Biochemist: The target is the DNA mismatch repair protein MutT from Paracoccus jeotgali: MDVHIAAAVVMRPDGATLLLRHQGDHAFDQPGCLLKDGEAPLVALCRALAEMLGLTPPEPGPRFLGRVETRAPDSDEARLFAELYRVDIDDHFSADACIAEARWFRSGELQEFVLAPLTRDHVVPAIWG

The starting binder is: MLSEEDRKLAEELKKFHPGNYEFLKDRLDKFMEEHKEEKLTKEEYAEKFSKKMEKAMEPYLSSEYIKLFKGAIKLILSEQ

In silico complex, binder last:
């Protein structure tokens, strides 16, 4: 079973990245959502940012980083395909009630946290090397 | 008719947002197949499809991004 999402790599000027942990989950993950049938990836991304974080991406807007294939967070057999976008913001967001924790992480601050496969295997290596 | 501005906007979407450009190609092909009995001109397809897409995009995308999509729709049709 294939899962298709749009996901944001949200960055602050100091290089920190914003990760989310949903109510009931143990892992931190990218802001993002499933693509609705017939929905452009940019629309899905901006919808997720608005709904989850109260964000309207500032100009110049989200920048496409690439497509990623990885393991879905809930199943060893399901594949996850992500359209990734970089979004640069200052520091302000308003987390929706469905989010247990929204947190800025700097390089080196992730050792004690559980990360979803997309974040662990693709995003963290890409942004901090 | 494809203006220079429309071409620049379409090339920008294609270069910097290739997944969205490919999405438009796929959806436009499907849109044209679904509407083939209407015997629309290319200009009529572009306008009808652009209005449909713009309605879906307005709640979430900036006018600048919507312009990129609209330019891309025109380019894709001009190449068919």
């Amino acid at each position: 079973m294939d899962v298709h999402i749009a996901a944001a790599v949200v960055m602050r000027p100091d290089g920190a990245t914003l990760l989310l942990r949903h109510q009931g989950d143990h892992a931190f993950d990218q802001p993002g959502c499933l693509l609705k049938d017939g929905e452009a990836p940019l629309v899905a991304l901006c919808r997720a940012l608005a709904e989850m974080l109260g964000l309207t991406p500032p100009e110049p807007g989200p920048r496409f980083l690439g497509r990623v294939e990885t393991r879905a967070p809930d199943s060893d057999e399901a594949r996850l395909f992500a359209e990734l976008y970089r979004v640069d913001i200052d520091d302000h967001f308003s987390a929706d009630a469905c989010i247990a924790e929204a947190r800025w992480f700097r390089s080196g601050e992730l050792q004690e946290f559980v990360l979803a496969p997309l974040t662990r295997d693709h995003v963290v290596p890409a942004i901090w090397g | 008719m494809l203006s220079e501005e429309d071409r620049k906007l379409a090339e920008e979407l294609k270069k910097f947002h290739p997944g969205n450009y490919e999405f438009l190609k796929d959806r436009l092909d499907k849109f044209m197949e679904e509407h083939k009995e209407e015997k629309l001109t290319k200009e009529e397809y572009a306008e009808k499809f652009s209005k449909k897409m713009e309605k879906a995009m307005e709640p979430y995308l900036s006018s600048e991004y919507i312009k990129l999509f609209k330019g891309a729709i025109k380019l894709i049709l001009s190449e068919q």

How does it sit?

Structural biologist: The structures and binding effects are all computed, not measured, and may be mistaken. The binder covers the target helix running from Pro41, plus neighboring loops and strands. Binder Asn20 and Phe23, in helix 2, lie by target Pro41, and Asn20 hydrogen-bonds to target Tyr85 and the Leu42 backbone. Binder Met57 and Tyr60 meet target Val43, while binder Leu61, Tyr65 and Phe69 surround target Leu42.

Biochemist: Call the best binder so far the parent sequence. Should a design with substitutions G19D, in helix 2, and A56Q, in helix 3, bind worse than it?

Structural biologist: Yes, worse, by prediction. Gly19 only grazes the target. Asp19 reaches target Pro41 and Phe64 and hydrogen-bonds to Tyr85, but sits beside Glu83, where like charges probably repel. Binder Gln56 makes little contact.

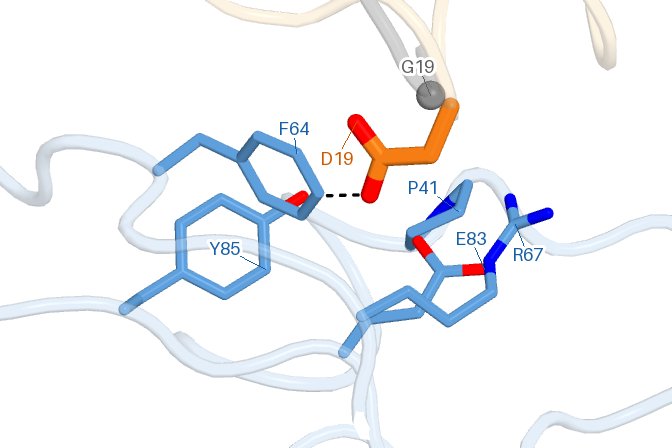
G19D near target Phe64, Glu83 and Tyr85, with the old side chain gray, the new one orange and target residues blue. Only one of the repeated predictions is pictured each time, with dashes for its possible hydrogen bonds; only those that persist from model to model count as bonds in the text.

Biochemist: G19S with N20D: stronger or weaker?

Structural biologist: Much weaker, as modelled. The parent's Asn20 makes two hydrogen bonds, but this design has no reliable placement, so I cannot say what becomes of them or which substitution matters.

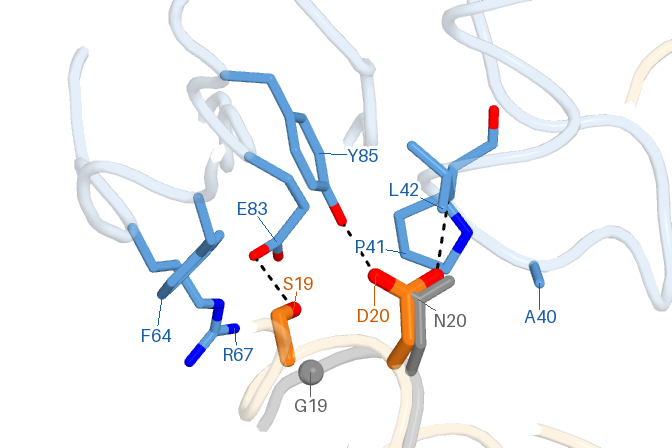
G19S and N20D near target Leu42, Glu83 and Tyr85.

Biochemist: If the binder carries G19S with M53E, in helix 3, does binding strengthen?

Structural biologist: Yes, it is predicted to. Ser19 hydrogen-bonds to target Glu83, which glycine hardly reached, and a small, neutral hydroxyl plausibly suits that carboxylate. Binder Ser62 and Tyr65 also gain contacts with target Pro60. Position 53 has no steady contact before or after, though it may still contribute. Both substitutions enter the parent sequence.

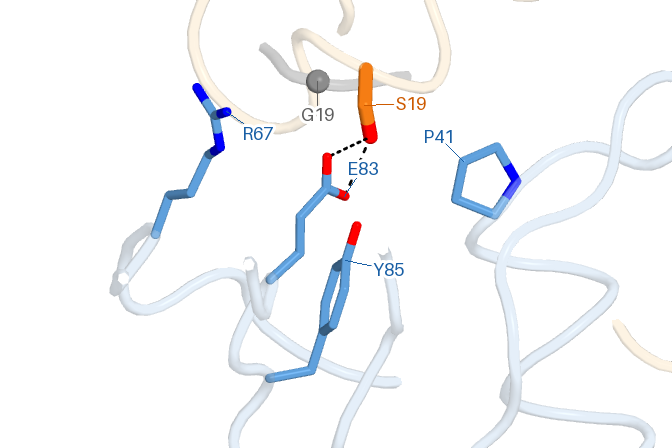
G19S beside target Glu83.

Biochemist: Should K30A, in helix 2, with Y60Q, in the loop after helix 3, bind worse?

Structural biologist: Yes, far worse in the prediction, with no trustworthy arrangement. Binder Lys30 has no lasting contact, whereas Tyr60 rests against target Cys46 and Arg47, so I suspect the lost ring.

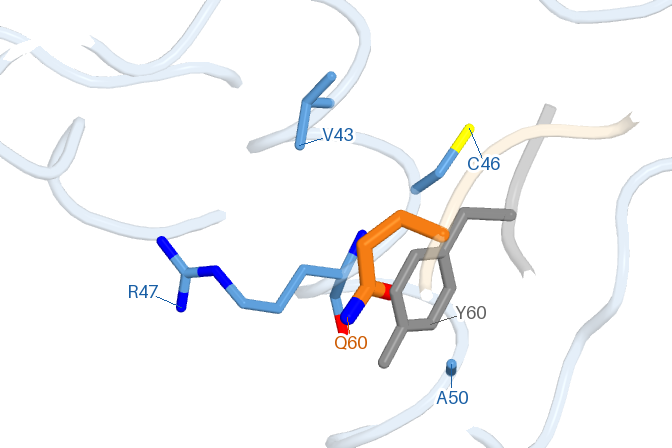
Y60Q near target Cys46 and Arg47.

Biochemist: F16Y, in helix 1, with N20T: stronger or weaker?

Structural biologist: Predicted to be much weaker. Either ring at 16 just brushes target Phe64. Thr20 keeps both hydrogen bonds but loses the contact with target Pro41, and binder Leu61 leaves target Leu42. Despite gains elsewhere, the branched threonine may fit less well.

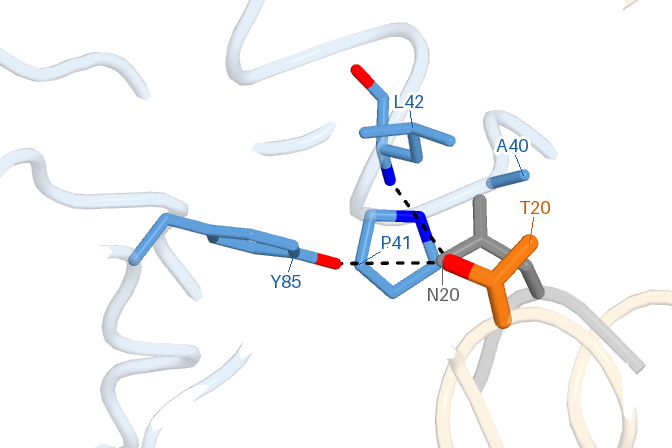
N20T near target Pro41, Leu42 and Tyr85.

Biochemist: Would Y60F with Y65W, in helix 4, strengthen binding?

Structural biologist: No, it is expected to weaken greatly, and the binder's position becomes uncertain. The parent's Tyr65 lies along target Leu42 and Pro60 to Pro62, hydrogen-bonding to the Pro62 backbone. Both substitutions remove a hydroxyl, and tryptophan adds bulk; either could be responsible.

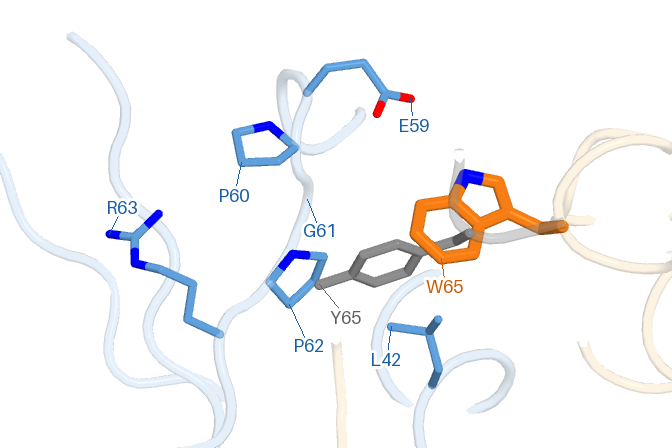
Y65W near target Leu42, Gly61 and Pro62.

Biochemist: Should M57A, in helix 3, with Y60I bind worse?

Structural biologist: Yes, far worse by calculation, and no convincing complex emerges. Binder Met57 covers target Val43, and Tyr60 covers Cys46 and Arg47. Shrinking both probably leaves too little surface against that helix.

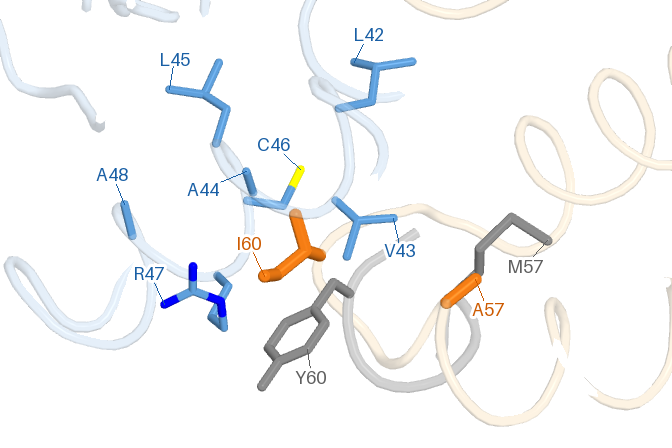
M57A and Y60I, laid onto the parent's pose, near target Val43, Cys46 and Arg47.

Biochemist: S19I with R27N, both in helix 2: stronger or weaker?

Structural biologist: Much weaker, the prediction says. Ile19 touches target Phe64 and Glu83, but cannot make serine's hydrogen bond. Asn27 scarcely reaches target Gly38, where the longer arginine rested. Both losses may count.

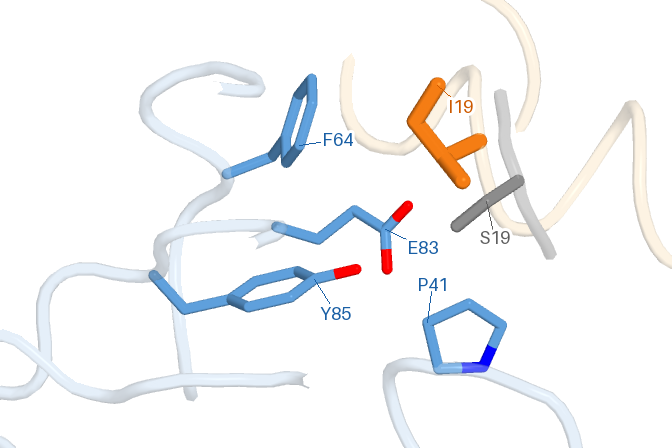
S19I near target Phe64 and Glu83.

Biochemist: Would H17V, in the loop before helix 2, with N20L improve binding?

Structural biologist: No, predicted binding falls sharply, with no dependable placement. Binder His17 and Asn20 both contact target Leu42 in the parent. Leucine's side chain cannot hydrogen-bond to that backbone or to Tyr85, a likely cost.

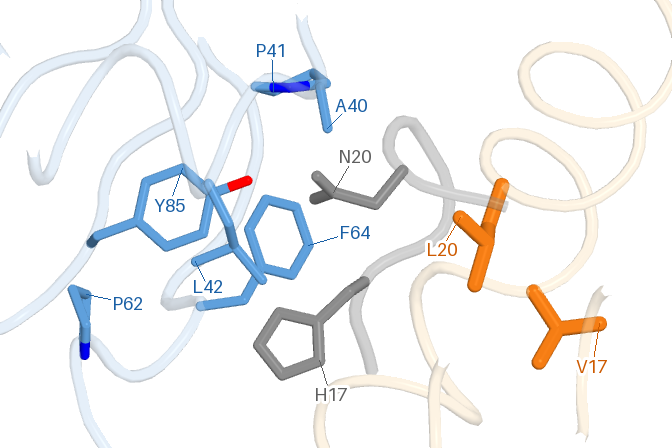
H17V and N20L, laid onto the parent's pose, near target Leu42 and Tyr85.

Biochemist: Should N20D with A56K bind worse?

Structural biologist: No, it should bind better, by prediction. Asp20 preserves asparagine's contacts and both hydrogen bonds. Ala56 barely met target Val43, whereas the long Lys56 hydrogen-bonds to the target's Gly38 backbone. Binder Ser19 gains target Phe64, though contacts with Pro60 and the one between binder His17 and target Leu42 go. Both substitutions join the parent sequence. Ser19 and Asp20 fared badly together without Glu53 and Lys56, so context evidently matters.

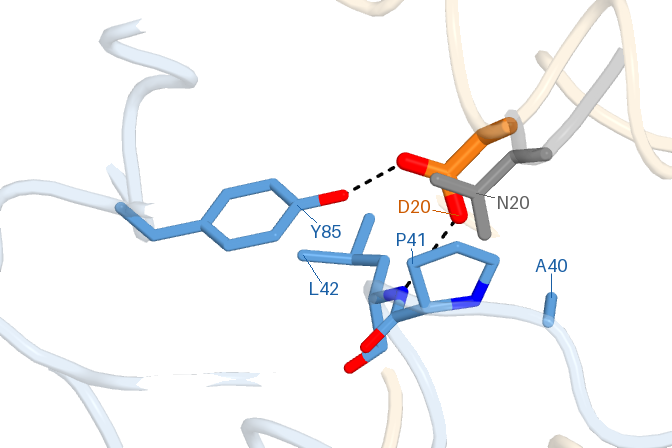
N20D near target Pro41, Leu42 and Tyr85.

Biochemist: D20L with K56N: stronger or weaker?

Structural biologist: Far weaker in the model, which cannot seat the binder with confidence. Leucine again removes the hydrogen-bonding group at 20, and asparagine may be too short to reach target Gly38.

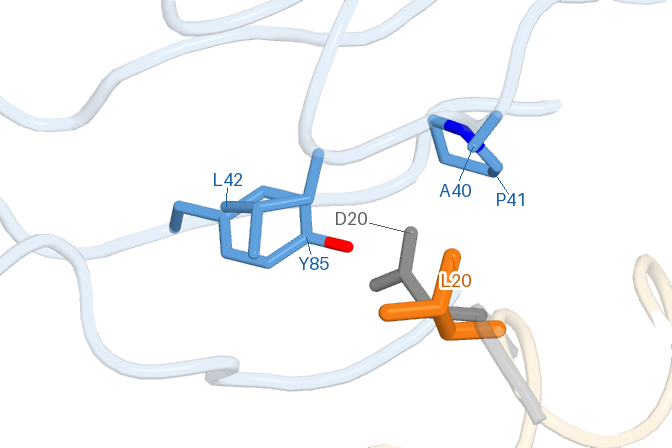
D20L near target Leu42 and Tyr85.

Biochemist: With L61V, in the loop beside Tyr60, and F69Y, in helix 4, does binding strengthen?

Structural biologist: No, it is predicted to weaken. Val61 keeps target Val43 and Cys46 but loses Leu42. Tyr69 also loses Leu42 and only skims Ala40, both of which phenylalanine covered. Stripping nonpolar cover from that leucine is the likely cost.

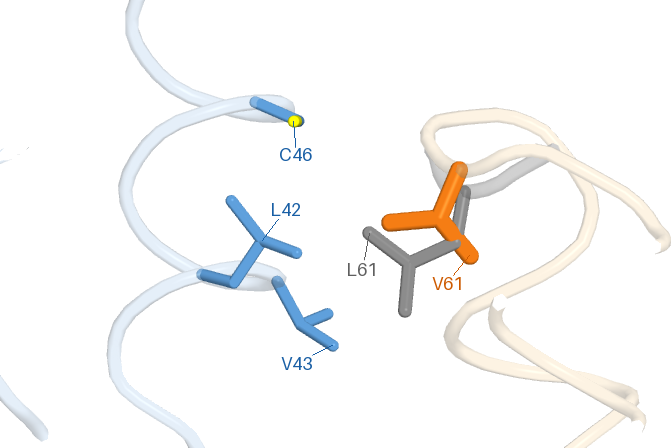
L61V near target Leu42, Val43 and Cys46.

Biochemist: Should S19V with L61G bind worse?

Structural biologist: Yes, far worse, as computed, and the docking is unreliable. Valine lacks serine's hydroxyl for target Glu83. Glycine removes the side chain touching target Leu42, Val43 and Cys46, and may loosen the binder's loop.

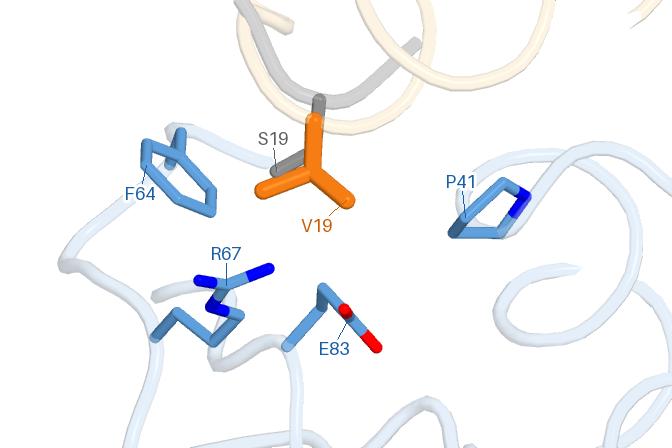
S19V near target Phe64 and Glu83.

Biochemist: R27H with Y60I: stronger or weaker?

Structural biologist: Much weaker, by prediction. His27 makes only glancing contact with target Gly38. In this parent, Tyr60 spans target Cys46, Arg47 and Ala50; Ile60 keeps the first two but trades Ala50 for Val43. Being hydrophobic may not be enough here.

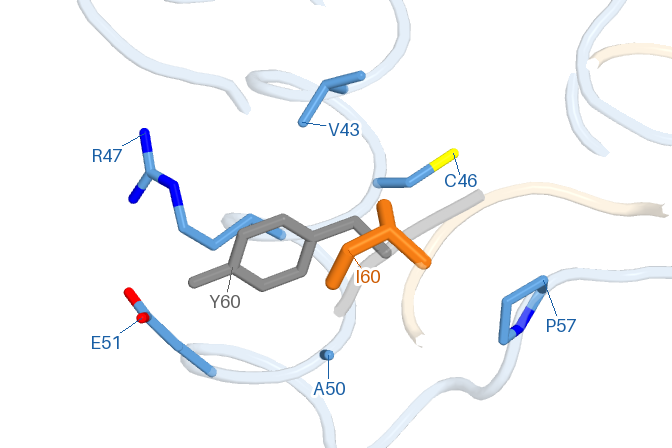
Y60I near target Val43, Cys46, Arg47 and Ala50.

Biochemist: Would H17R with Y60F strengthen binding?

Structural biologist: No, a large loss is predicted, with no settled position. Binder His17 now lies against target Arg63, so arginine could bring repulsion. Phe60 keeps the ring without the hydroxyl, but Tyr60 shows no hydrogen bond to the target in the parent, so the contacts don't explain a need for it.

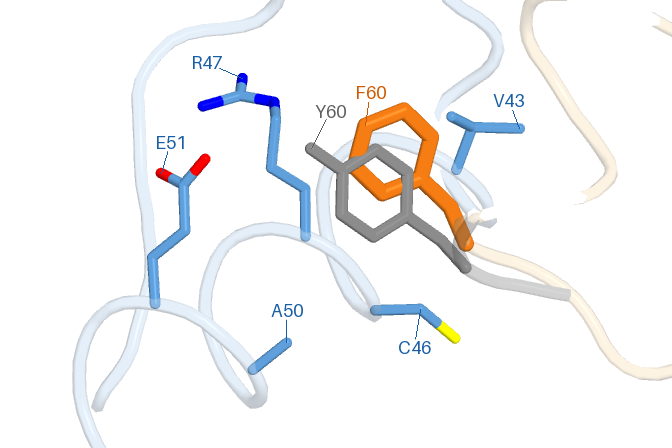
Y60F, laid onto the parent's pose, near target Cys46, Arg47 and Ala50.

Biochemist: Should E53L with Y60E bind worse?

Structural biologist: Yes, it is expected to be far worse. Binder Glu53 only brushes target Gly38, and Leu53 has no steady contact. Glu60 touches target Val43 and Arg47 but gives up Cys46 and Ala50, and binder Lys56 loses its hydrogen bond. An opposite charge near Arg47 apparently does not replace the ring.

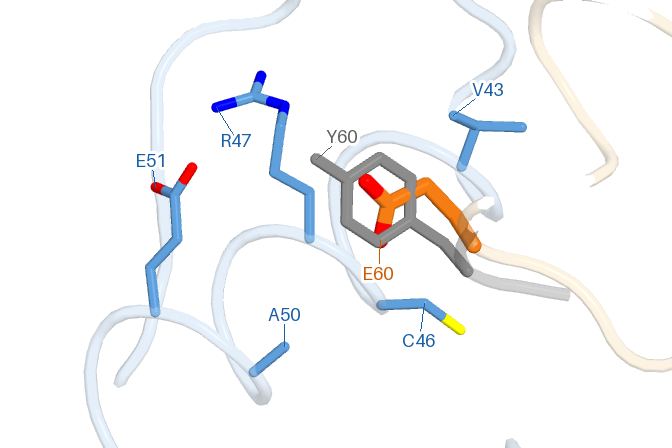
Y60E near target Val43, Cys46 and Arg47.

Biochemist: F23L with K56E: stronger or weaker?

Structural biologist: Weaker, as modelled. Phe23 lies across target Gly38 through Pro41, while Leu23 keeps only Pro41. Glu56 cannot donate lysine's hydrogen bond to Gly38, although binder Arg27 picks one up there. A broad ring seems better suited to this loop.

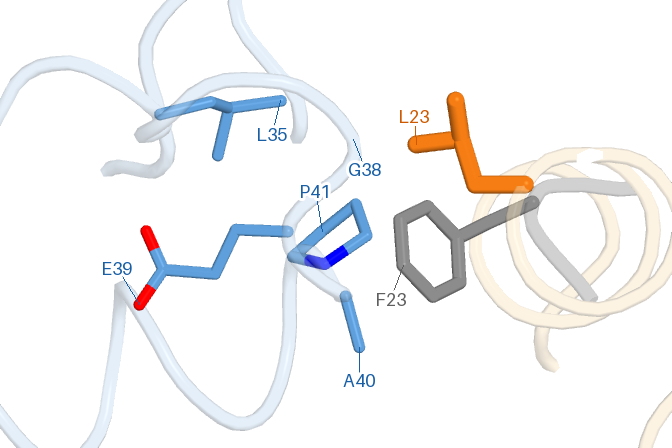
F23L near target Gly38, Glu39, Ala40 and Pro41.

Biochemist: Would F16T with Y60H improve binding?

Structural biologist: No, it is predicted to weaken greatly. Thr16, like phenylalanine, hardly meets target Phe64, though the change could disturb the binder itself. The smaller His60 ring holds only target Arg47, losing Cys46 and Ala50.

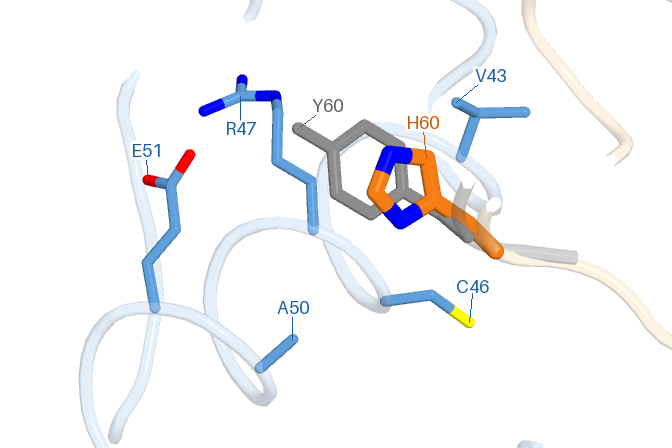
Y60H near target Cys46, Arg47 and Ala50.

Biochemist: Should S19L with F23N bind worse?

Structural biologist: Yes, far worse in the prediction. Leu19 touches target Pro41 and Glu83, but loses the hydrogen bond and the Phe64 contact. Asn23 retains just Pro41, and binder Lys56 lets go of target Gly38. The grip on both strand and loop seems to suffer.

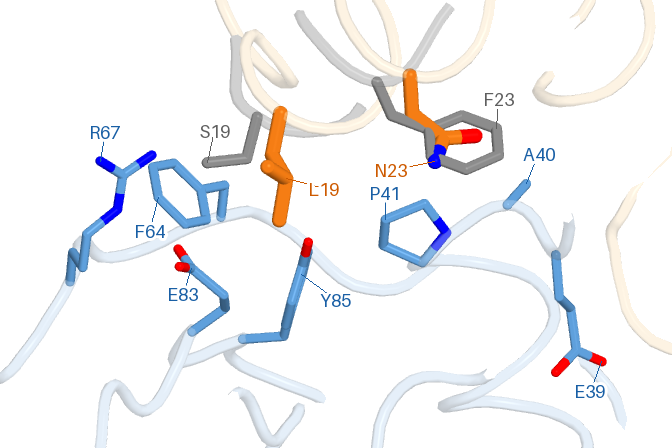
S19L and F23N near target Pro41, Phe64 and Glu83.

Biochemist: Which design comes out best overall?

Structural biologist: The one carrying G19S, N20D, M53E and A56K. It has a confidently modelled interface and is predicted to bind far better than the start: MLSEEDRKLAEELKKFHPSDYEFLKDRLDKFMEEHKEEKLTKEEYAEKFSKKEEKKMEPYLSSEYIKLFKGAIKLILSEQ

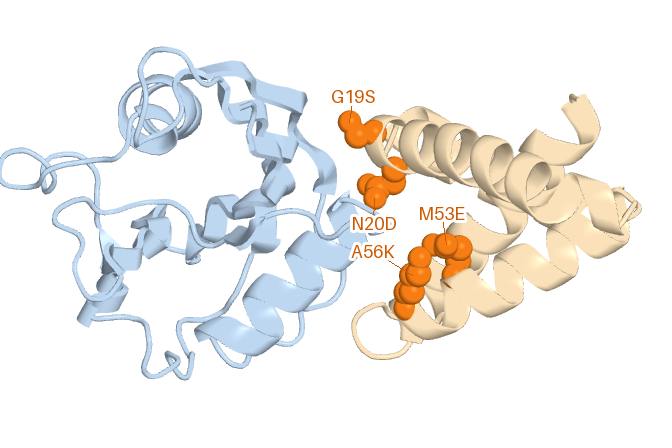
The final complex, with the target pale blue, the binder pale orange and side chains that differ from the start as orange spheres.

Biochemist: What does this target want from a binder?

Structural biologist: Substitutions came in pairs, so individual roles are inferred. The predictions favor serine at binder position 19, facing target Glu83, and aspartate or asparagine at 20, hydrogen-bonding to target Tyr85 and the Leu42 backbone. Along the target's Gly38 loop, they favor the binder's broad Phe23 and long, basic Arg27 and Lys56. Binder Leu61, Tyr65 and Phe69 should enclose target Leu42, with binder Tyr60 across target Cys46, Arg47 and Ala50.

They disfavor acidic or hydrophobic side chains at binder position 19, leucine or threonine at 20, and smaller residues at 23, 27 or 61. Every design replacing binder Tyr60, even with phenylalanine, is predicted to bind far worse.